# Nanobody recognition of a Bacteroidales SprT-like protein

A glutamate on a helix, flanked by arginines and methionines, marked the site at which a nanobody was modelled against an SprT-like domain-containing protein from Bacteroidales. The structures were computed, and every change in binding was a prediction rather than a measurement.

Target sequence: MESRGTLTKSDLRRMHSEYNRMYFGGKLSMPEFGFICAKRPFGRYTRGRTTIISISAYRKGWSEGFLKDVLIHEMIHQYVYECMWGCRYSLIQHGLQFHYVRWLLKRRYGLRISGGPIF

Starting nanobody: QVQLVESGGGLVQAGGSLRLSCAASGFTETPLSIYWYRQAPGKEREWVAAISGLFGTTEYADSVKGRFTISRDNAKNTVYLQMNSLKPEDTAVYYCYVPLDGDYWGQGTQVTVSA

Predicted complex (target, then binder):
Amino acid sequence: MESRGTLTKSDLRRMHSEYNRMYFGGKLSMPEFGFICAKRPFGRYTRGRTTIISISAYRKGWSEGFLKDVLIHEMIHQYVYECMWGCRYSLIQHGLQFHYVRWLLKRRYGLRISGGPIF
Amino acid sequence: QVQLVESGGGLVQAGGSLRLSCAASGFTETPLSIYWYRQAPGKEREWVAAISGLFGTTEYADSVKGRFTISRDNAKNTVYLQMNSLKPEDTAVYYCYVPLDGDYWGQGTQVTVSA
């Protein structure tokens, strides 16, 4: 299925709500969404007073599978931060907690989420 | 108010077919991602099929691939589950589900497949 047009923040909010309910027990807060003015990284999770998930603006014709991979990758960061002992004890962004959640999503739901830093 | 209504369930012999409908109303955002679940007596509710609101991508549980087909009629805000080559183990109450700002479930429709 090809993209139906330009990806919007509203699209990302709806996808986040859906995936939060399906895969994260509804436990994640709704973040702000932004767009990255670069081809890479494909996504970024920024924490602080405002949690922001950002997606590359250079991704025309997103397949849904690729977009799901990118967005859930950032939501794993969000889960580690909001629901686990993430950044309080870890200096590694793609450390054991991140990969544990990746593994759990694969085991429970069959999701194959990319683990690399450009996601 | 938002409402999901399933219909089309019934009794059918093994090898037969049924088409279930899930009519969605009252939702402000369309098209919706709609998921079909089923629950057999004494078992946990299990996922069967889904159609996404974003690109209309369909997905199926391994147990129903090749036999079930999900489709959408955007004009009616209705999603269909065409069930072919039905087996006794497909006997269950079938529910549609919409994950948005909450968990929205229909009332369910009974499907019974006799040997």
């Amino acid at each position: 299925m090809e993209s139906r047009g330009t990806l919007t923040k509203s699209d990302l909010r709806r996808m986040h709500s859906e995936y939060n309910r399906m895969y994260f027990g509804g436990k994640l807060s709704m973040p702000e969404f932004g767009f990255i003015c670069a081809k890479r990284p494909f996504g970024r999770y920024t924490r602080g007073r405002t949690t922001i998930i950002s997606i590359s603006a250079y991704r025309k014709g997103w397949s849904e599978g690729f977009l799901k991979d990118v967005l859930i990758h950032e939501m794993i960061h969000q889960y580690v931060y909001e629901c686990m002992w993430g950044c309080r004890y870890s200096l590694i962004q793609h450390g054991l907690q991140f990969h544990y959640v990746r593994w759990l999503l694969k085991r429970r739901y069959g999701l194959r989420i990319s683990g690399g830093p450009i996601f | 108010q938002v409402q999901l209504v399933e219909s089309g369930g019934g009794l059918v012999q093994a090898g037969g077919s049924l088409r279930l409908s899930c009519a969605a109303s009252g939702f402000t955002e369309t098209p919706l991602s709609i998921y079909w679940y089923r629950q057999a007596p004494g078992k946990e509710r299990e996922w069967v099929a889904a159609i996404s609101g974003l690109f209309g991508t369909t997905e199926y549980a391994d147990s129903v691939k090749g036999r079930f087909t999900i489709s959408r009629d955007n004009a009616k805000n209705t999603v269909y589950l065409q069930m072919n080559s039905l087996k006794p183990e497909d006997t269950a109450v079938y529910y549609c589900y919409v994950p948005l700002d909450g968990d929205y479930w229909g009332q369910g429709t009974q499907v019974t497949v006799s040997a």

Residues were numbered sequentially along each chain, not by an antibody convention. That glutamate, the target's Glu18, accepted hydrogen bonds from the nanobody's Ser33 and Tyr35 in CDR1. CDR2 gathered around the target's Glu64, while CDR3 lay against its Arg21 and Met22. Each design was compared with the parent sequence, the best found up to that point.

## L54Y

The CDR2 substitution L54Y greatly decreased predicted affinity. The nanobody's Leu54 had packed against the target's Asp11, Met15 and Glu64, but the tyrosine variant could not be placed reliably. A polar hydroxyl may have been difficult to accommodate beside the methionine.

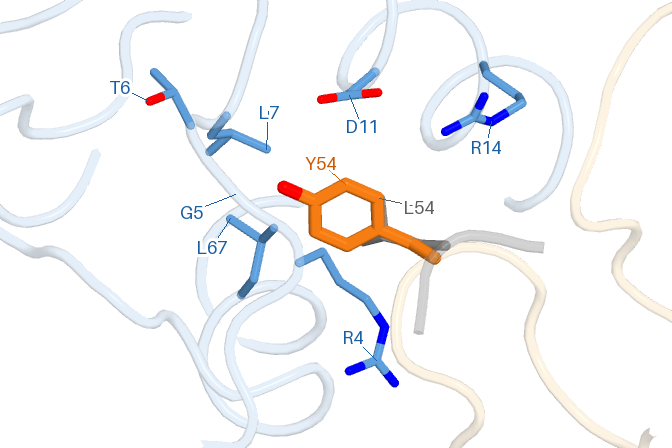
L54Y near the target's Leu7, Asp11 and Arg14, with the old side chain gray, the new one orange and target residues blue. Each close-up shows one of several predicted models, with close polar atoms joined by dashes; some don't hold up in repeat predictions, and the text doesn't count them.

## T57S/G102R

Predicted affinity fell steeply with T57S/G102R. Thr57 in CDR2 had hydrogen-bonded to the target's Glu64, and Gly102 in CDR3 had grazed its Arg21. Serine retained a hydroxyl, whereas arginine risked charge repulsion, but no dependable complex emerged to distinguish their effects.

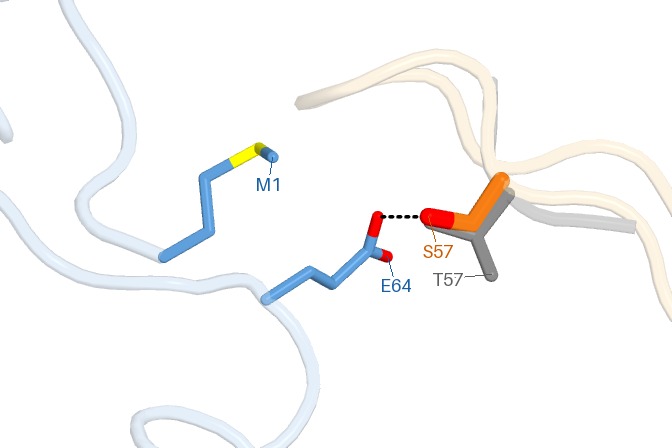
T57S beside the target's Met1 and Glu64.

## E29H/L100Y

E29H/L100Y brought a large decrease in predicted affinity. Glu29 in CDR1 had formed a salt bridge with the target's Arg14, which histidine could not reproduce. Leu100 in CDR3 had only brushed the target's Ser17 and Arg21. The binding mode became uncertain, and neither substitution could be blamed individually.

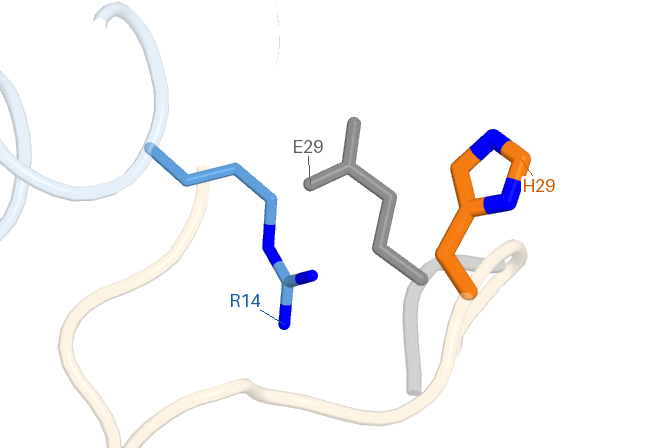
E29H near the target's Arg14, overlaid on the parent's pose.

## G102Q

With G102Q, predicted affinity dropped sharply. The glycine's marginal contact with the target's Arg21 did little to explain why the variant lacked a convincing orientation. Since arginine had also accompanied a decrease here, the loop may have needed glycine's small size or backbone freedom.

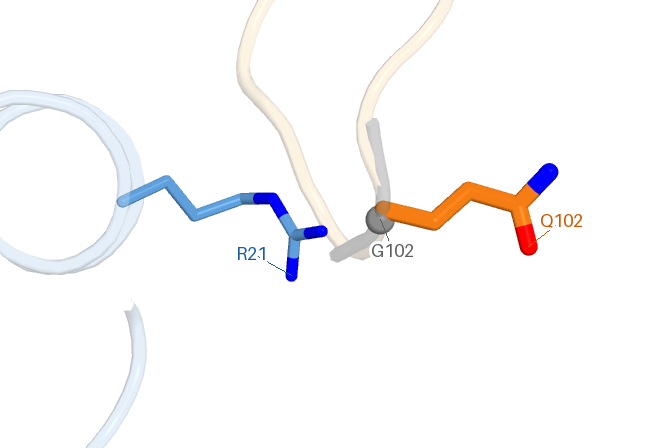
G102Q beside the target's Arg21.

## S33H/F55Y

Combining S33H and F55Y decreased predicted affinity substantially. Ser33 had hydrogen-bonded to the target's Glu18, while Phe55 in CDR2 had packed against its Ser3 and Glu64, with a backbone hydrogen bond to the latter. Either histidine's bulk or tyrosine's hydroxyl could have left the interface unresolved.

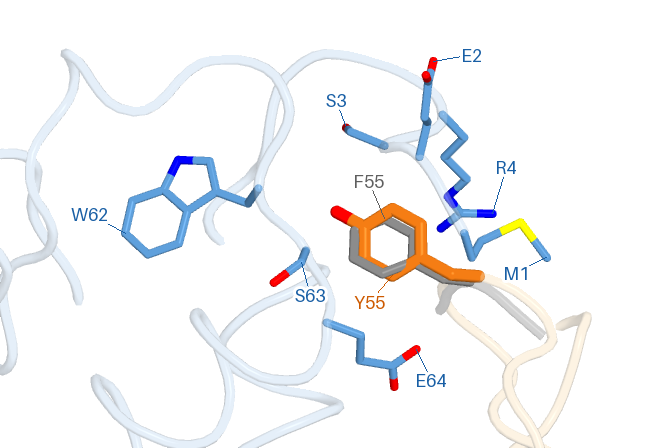
F55Y near the target's Ser3, Trp62 and Glu64, overlaid on the parent's pose.

## Y35V

A large decrease in predicted affinity followed Y35V. Tyr35 had hydrogen-bonded to the target's Glu18 and packed against both Glu18 and Met22. Valine had neither the hydroxyl nor the reach for this dual role, which probably explained the absence of a well-defined complex.

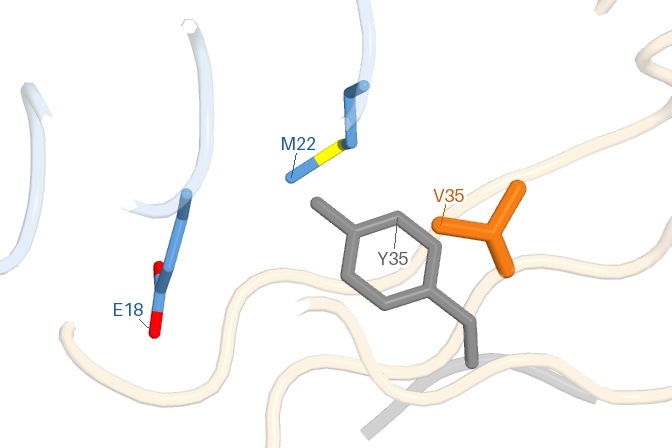
Y35V beside the target's Glu18 and Met22.

## L54T/P99I

For L54T/P99I, predicted affinity was far below the parent's, and the docking was unreliable. Threonine offered less nonpolar surface than leucine to the target's Met15. Isoleucine removed the rigid ring of Pro99 in CDR3, which had rested on the target's Glu18, Arg21 and Met22. Either loss might have sufficed.

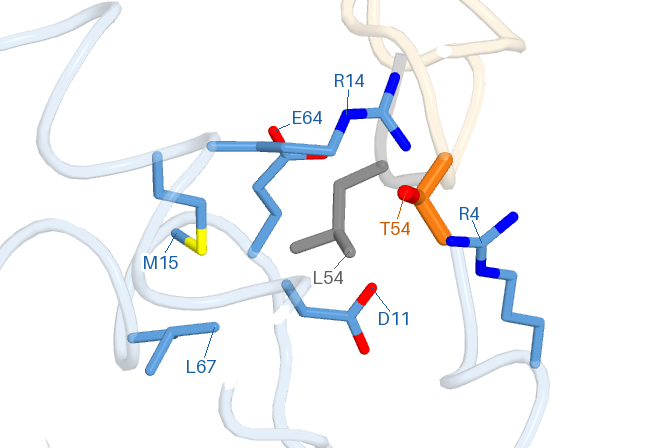
L54T near the target's Asp11, Met15 and Glu64, overlaid on the parent's pose.

## L54H

L54H caused a steep decrease in predicted affinity. No credible arrangement replaced leucine's packing against the target's Asp11, Met15 and Glu64. Like tyrosine and threonine, histidine carried polar atoms, suggesting that this position preferred hydrocarbon despite its acidic neighbours.

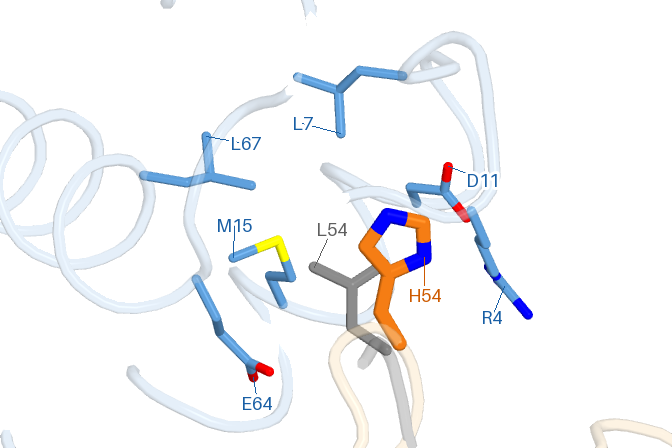
L54H near the target's Asp11, Met15 and Glu64, overlaid on the parent's pose.

## D101S

Predicted affinity decreased greatly with D101S in CDR3. Asp101 had made a backbone hydrogen bond with the target's Arg21, which serine could in principle have kept, yet the complex became ill-defined. The carboxylate may have attracted the arginine or helped shape the loop.

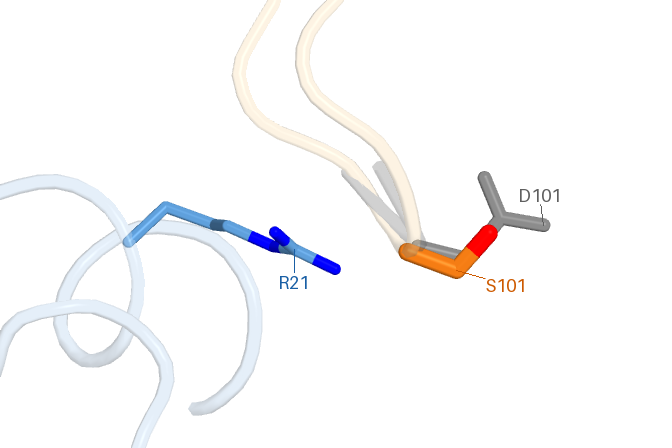
D101S near the target's Arg21, overlaid on the parent's pose.

## F55N

Introducing F55N lowered predicted affinity sharply and left the nanobody's position in doubt. A small polar amide was presumably a poor replacement for the broad ring that had packed against the target's Ser3 and Glu64.

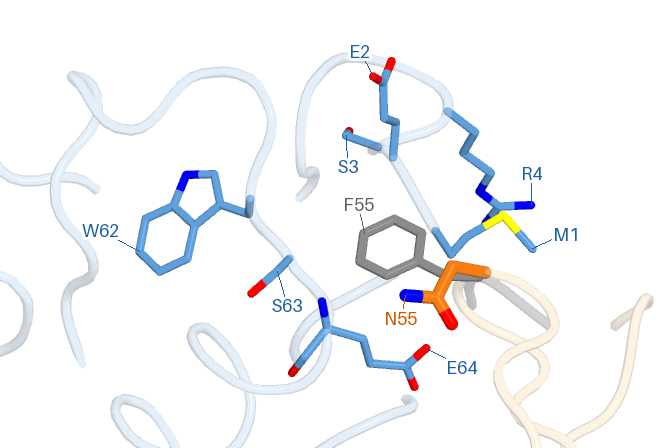
F55N near the target's Ser3, Trp62 and Glu64, overlaid on the parent's pose.

## L54Y/L100S

The pair L54Y/L100S gave a large decrease in predicted affinity, with no trustworthy binding geometry. Tyrosine again replaced the leucine beside the target's Met15. Exchanging Leu100, at the fringe of the target's Ser17 and Arg21, for a small polar residue provided no rescue.

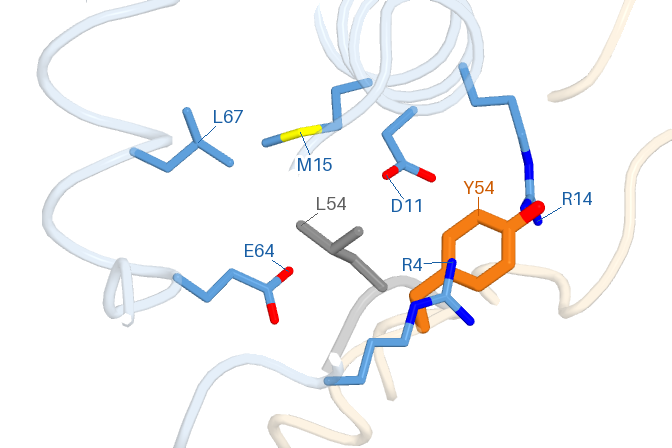
L54Y near the target's Asp11, Met15 and Glu64, overlaid on the parent's pose.

## S33G/L100Y

Under S33G/L100Y, predicted affinity declined steeply. Glycine removed the hydroxyl with which Ser33 could bond to the target's Glu18, while tyrosine enlarged a peripheral residue near its Ser17. The lost hydrogen bond was a plausible cause, although the pairing and an uncertain structure prevented attribution.

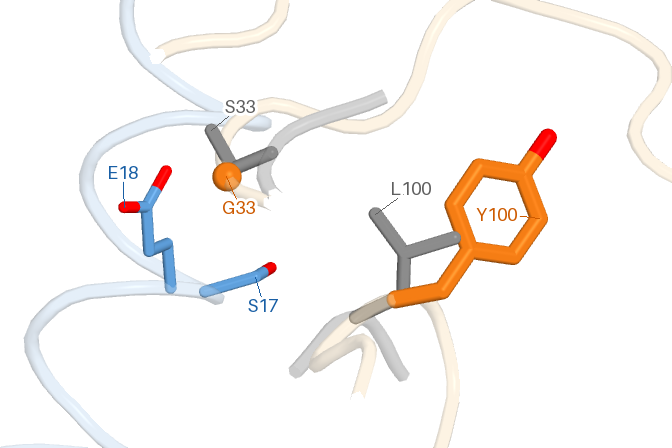
S33G and L100Y near the target's Ser17 and Glu18, overlaid on the parent's pose.

## L54F/L100F

L54F/L100F increased predicted affinity and became the parent sequence. Where Leu54 had met the target's Asp11, Met15 and Glu64, Phe54 packed against Arg14, Met15 and Glu18 and made a backbone hydrogen bond with Arg4. Phe100 packed on the target's Ser17, which leucine had scarcely reached.

Elsewhere, the nanobody's Phe55 gained contact with the target's Trp62, and Asp103 packed on its Arg21, while Glu29 lost the salt bridge to Arg14. Larger nonpolar rings plausibly covered the helix more fully, although neither substitution was tested alone.

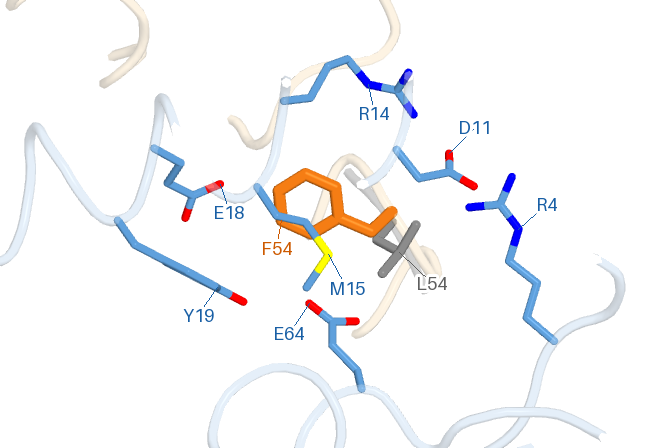
L54F among the target's Arg4, Arg14, Met15 and Glu18.

## E29W/F55Y

Against the new parent, E29W/F55Y greatly decreased predicted affinity. Glu29 had packed on the target's Arg14 and now paired with Arg13, while Phe55 had spread across its Ser3, Arg4, Trp62, Ser63, Glu64 and Leu67. The variant found no clear placement, perhaps through the lost charge, the added hydroxyl or both.

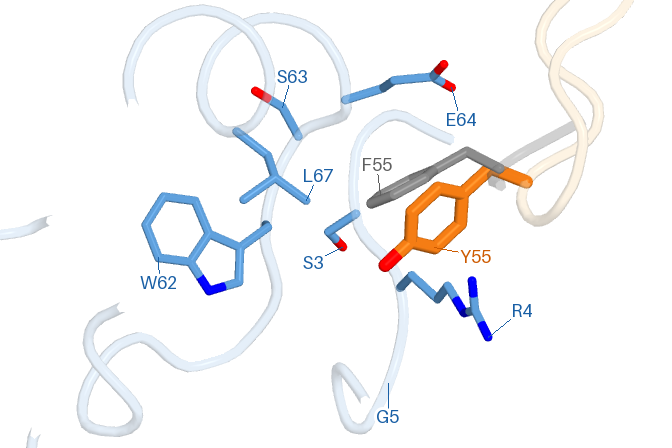
F55Y near the target's Arg4, Trp62, Glu64 and Leu67, overlaid on the parent's pose.

## P99L

Predicted affinity suffered a large decrease with P99L. Proline's packing against the target's Glu18, Arg21 and Met22 gave way to an indeterminate interface. Leucine, like the earlier isoleucine, was nonpolar, so proline's compact shape or backbone restraint probably mattered more than hydrophobicity.

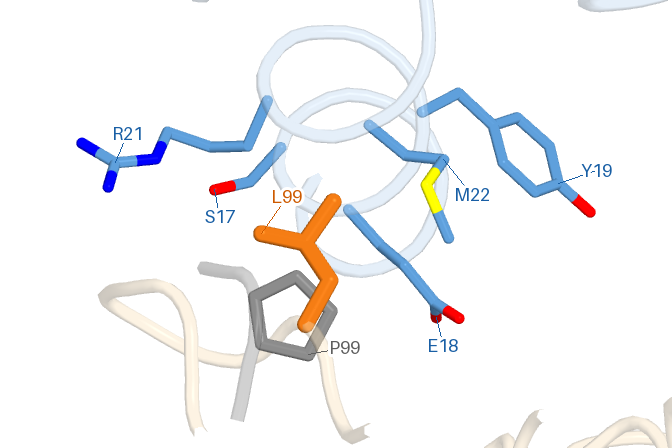
P99L beside the target's Glu18, Arg21 and Met22.

## E29H

On its own, E29H decreased predicted affinity sharply and yielded no reliable model. Largely neutral histidine could not replace the salt bridge to the target's Arg13. Together with the earlier variants at this position, the result suggested that a carboxylate suited the Arg13 and Arg14 patch.

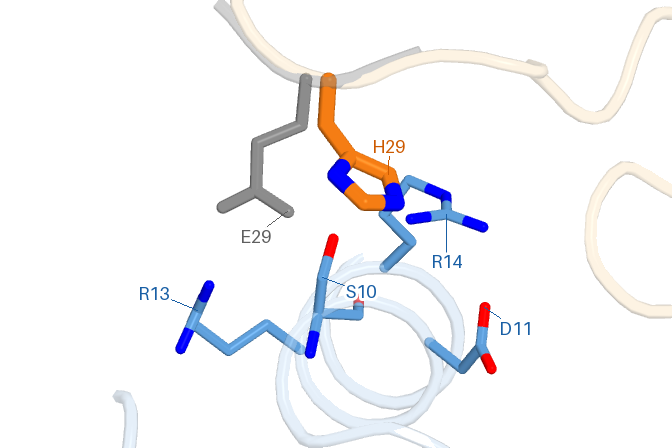
E29H near the target's Arg13 and Arg14, overlaid on the parent's pose.

## L32R

The CDR1 substitution L32R increased predicted affinity and was carried forward. Leu32 had packed on the target's Arg14, and arginine put a like charge close to it, so the local contact did not explain the gain.

The nanobody's Glu29 acquired a backbone hydrogen bond with Arg14, and Tyr97 regained packing on the target's Met22. Meanwhile, Phe54 lost its bond to the target's Arg4, and Phe55 left Arg4 and Leu67. A shift across the interface may have outweighed the repulsion.

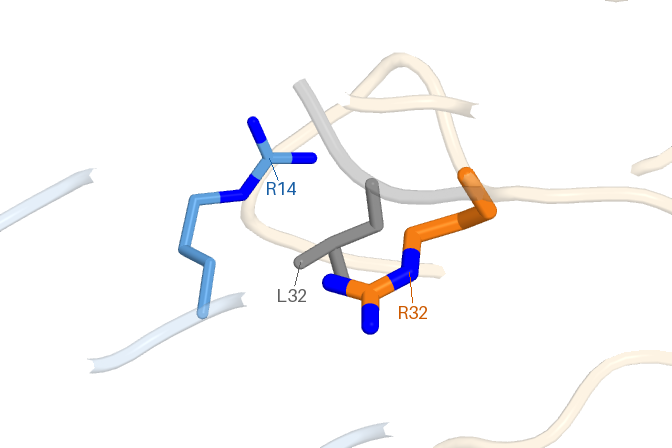
L32R beside the target's Arg14.

## F54L/T57S

With F54L/T57S came a large decrease in predicted affinity and a poorly determined complex. In the parent, Phe54 had packed against the target's Arg14, Met15, Glu18, Tyr19 and Glu64, and Thr57 had both hydrogen-bonded to and packed on Glu64. Each substitution trimmed nonpolar surface, and their contributions could not be separated.

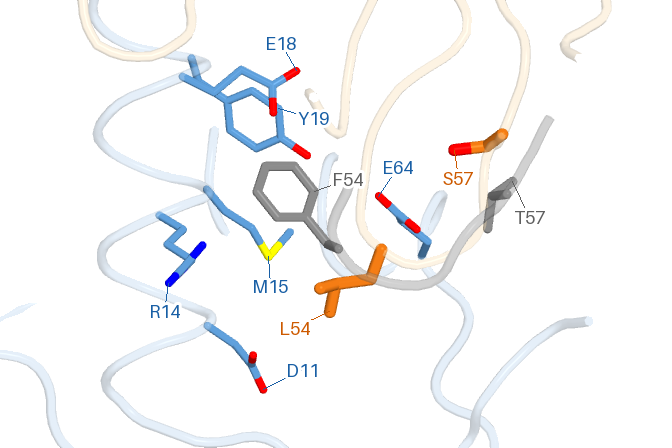
F54L and T57S near the target's Met15, Glu18, Tyr19 and Glu64.

## The resulting nanobody

The best design carried L32R/L54F/L100F. Its predicted affinity was far higher than that of the starting nanobody, although the modelled interface was only moderately confident.

Final sequence: QVQLVESGGGLVQAGGSLRLSCAASGFTETPRSIYWYRQAPGKEREWVAAISGFFGTTEYADSVKGRFTISRDNAKNTVYLQMNSLKPEDTAVYYCYVPFDGDYWGQGTQVTVSA

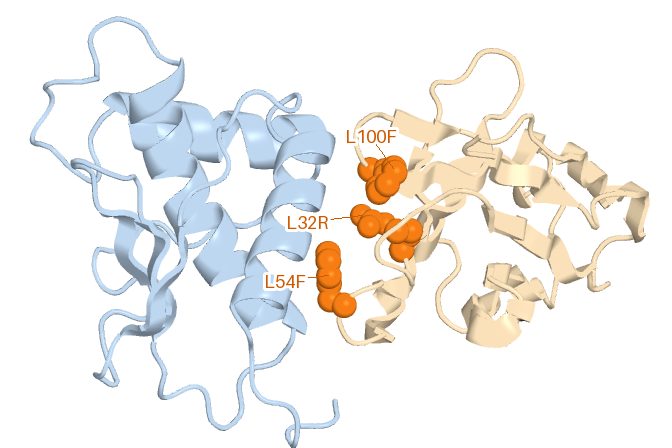
The whole final complex, with the target pale blue, the nanobody pale orange and the substituted side chains as orange spheres.

## What the predictions favored

The predictions favored hydroxyl donors facing the target's glutamates: the nanobody's Ser33 and Tyr35 at Glu18, and Ser52 and Thr57 at Glu64. Of these, only Tyr35 was tested in isolation. Nonpolar rings supplied the packing, with Phe54 over the target's Met15 and Tyr19, Phe55 against its Asp11 and Glu64, and Tyr35, Tyr97 and Pro99 around its Met22.

Acidic residues suited the target's arginines, with the nanobody's Glu29 near Arg14 and its Asp101 and Asp103 near Arg21. Arg32 was a favorable exception that charge pairing could not explain, and Phe100 was supported only in combination with Phe54.

The changes to avoid, on these predictions, were polar side chains at nanobody positions 54 and 55, a short side chain at 35, loss of the carboxylate at 29 or 101, and replacement of Pro99 or Gly102.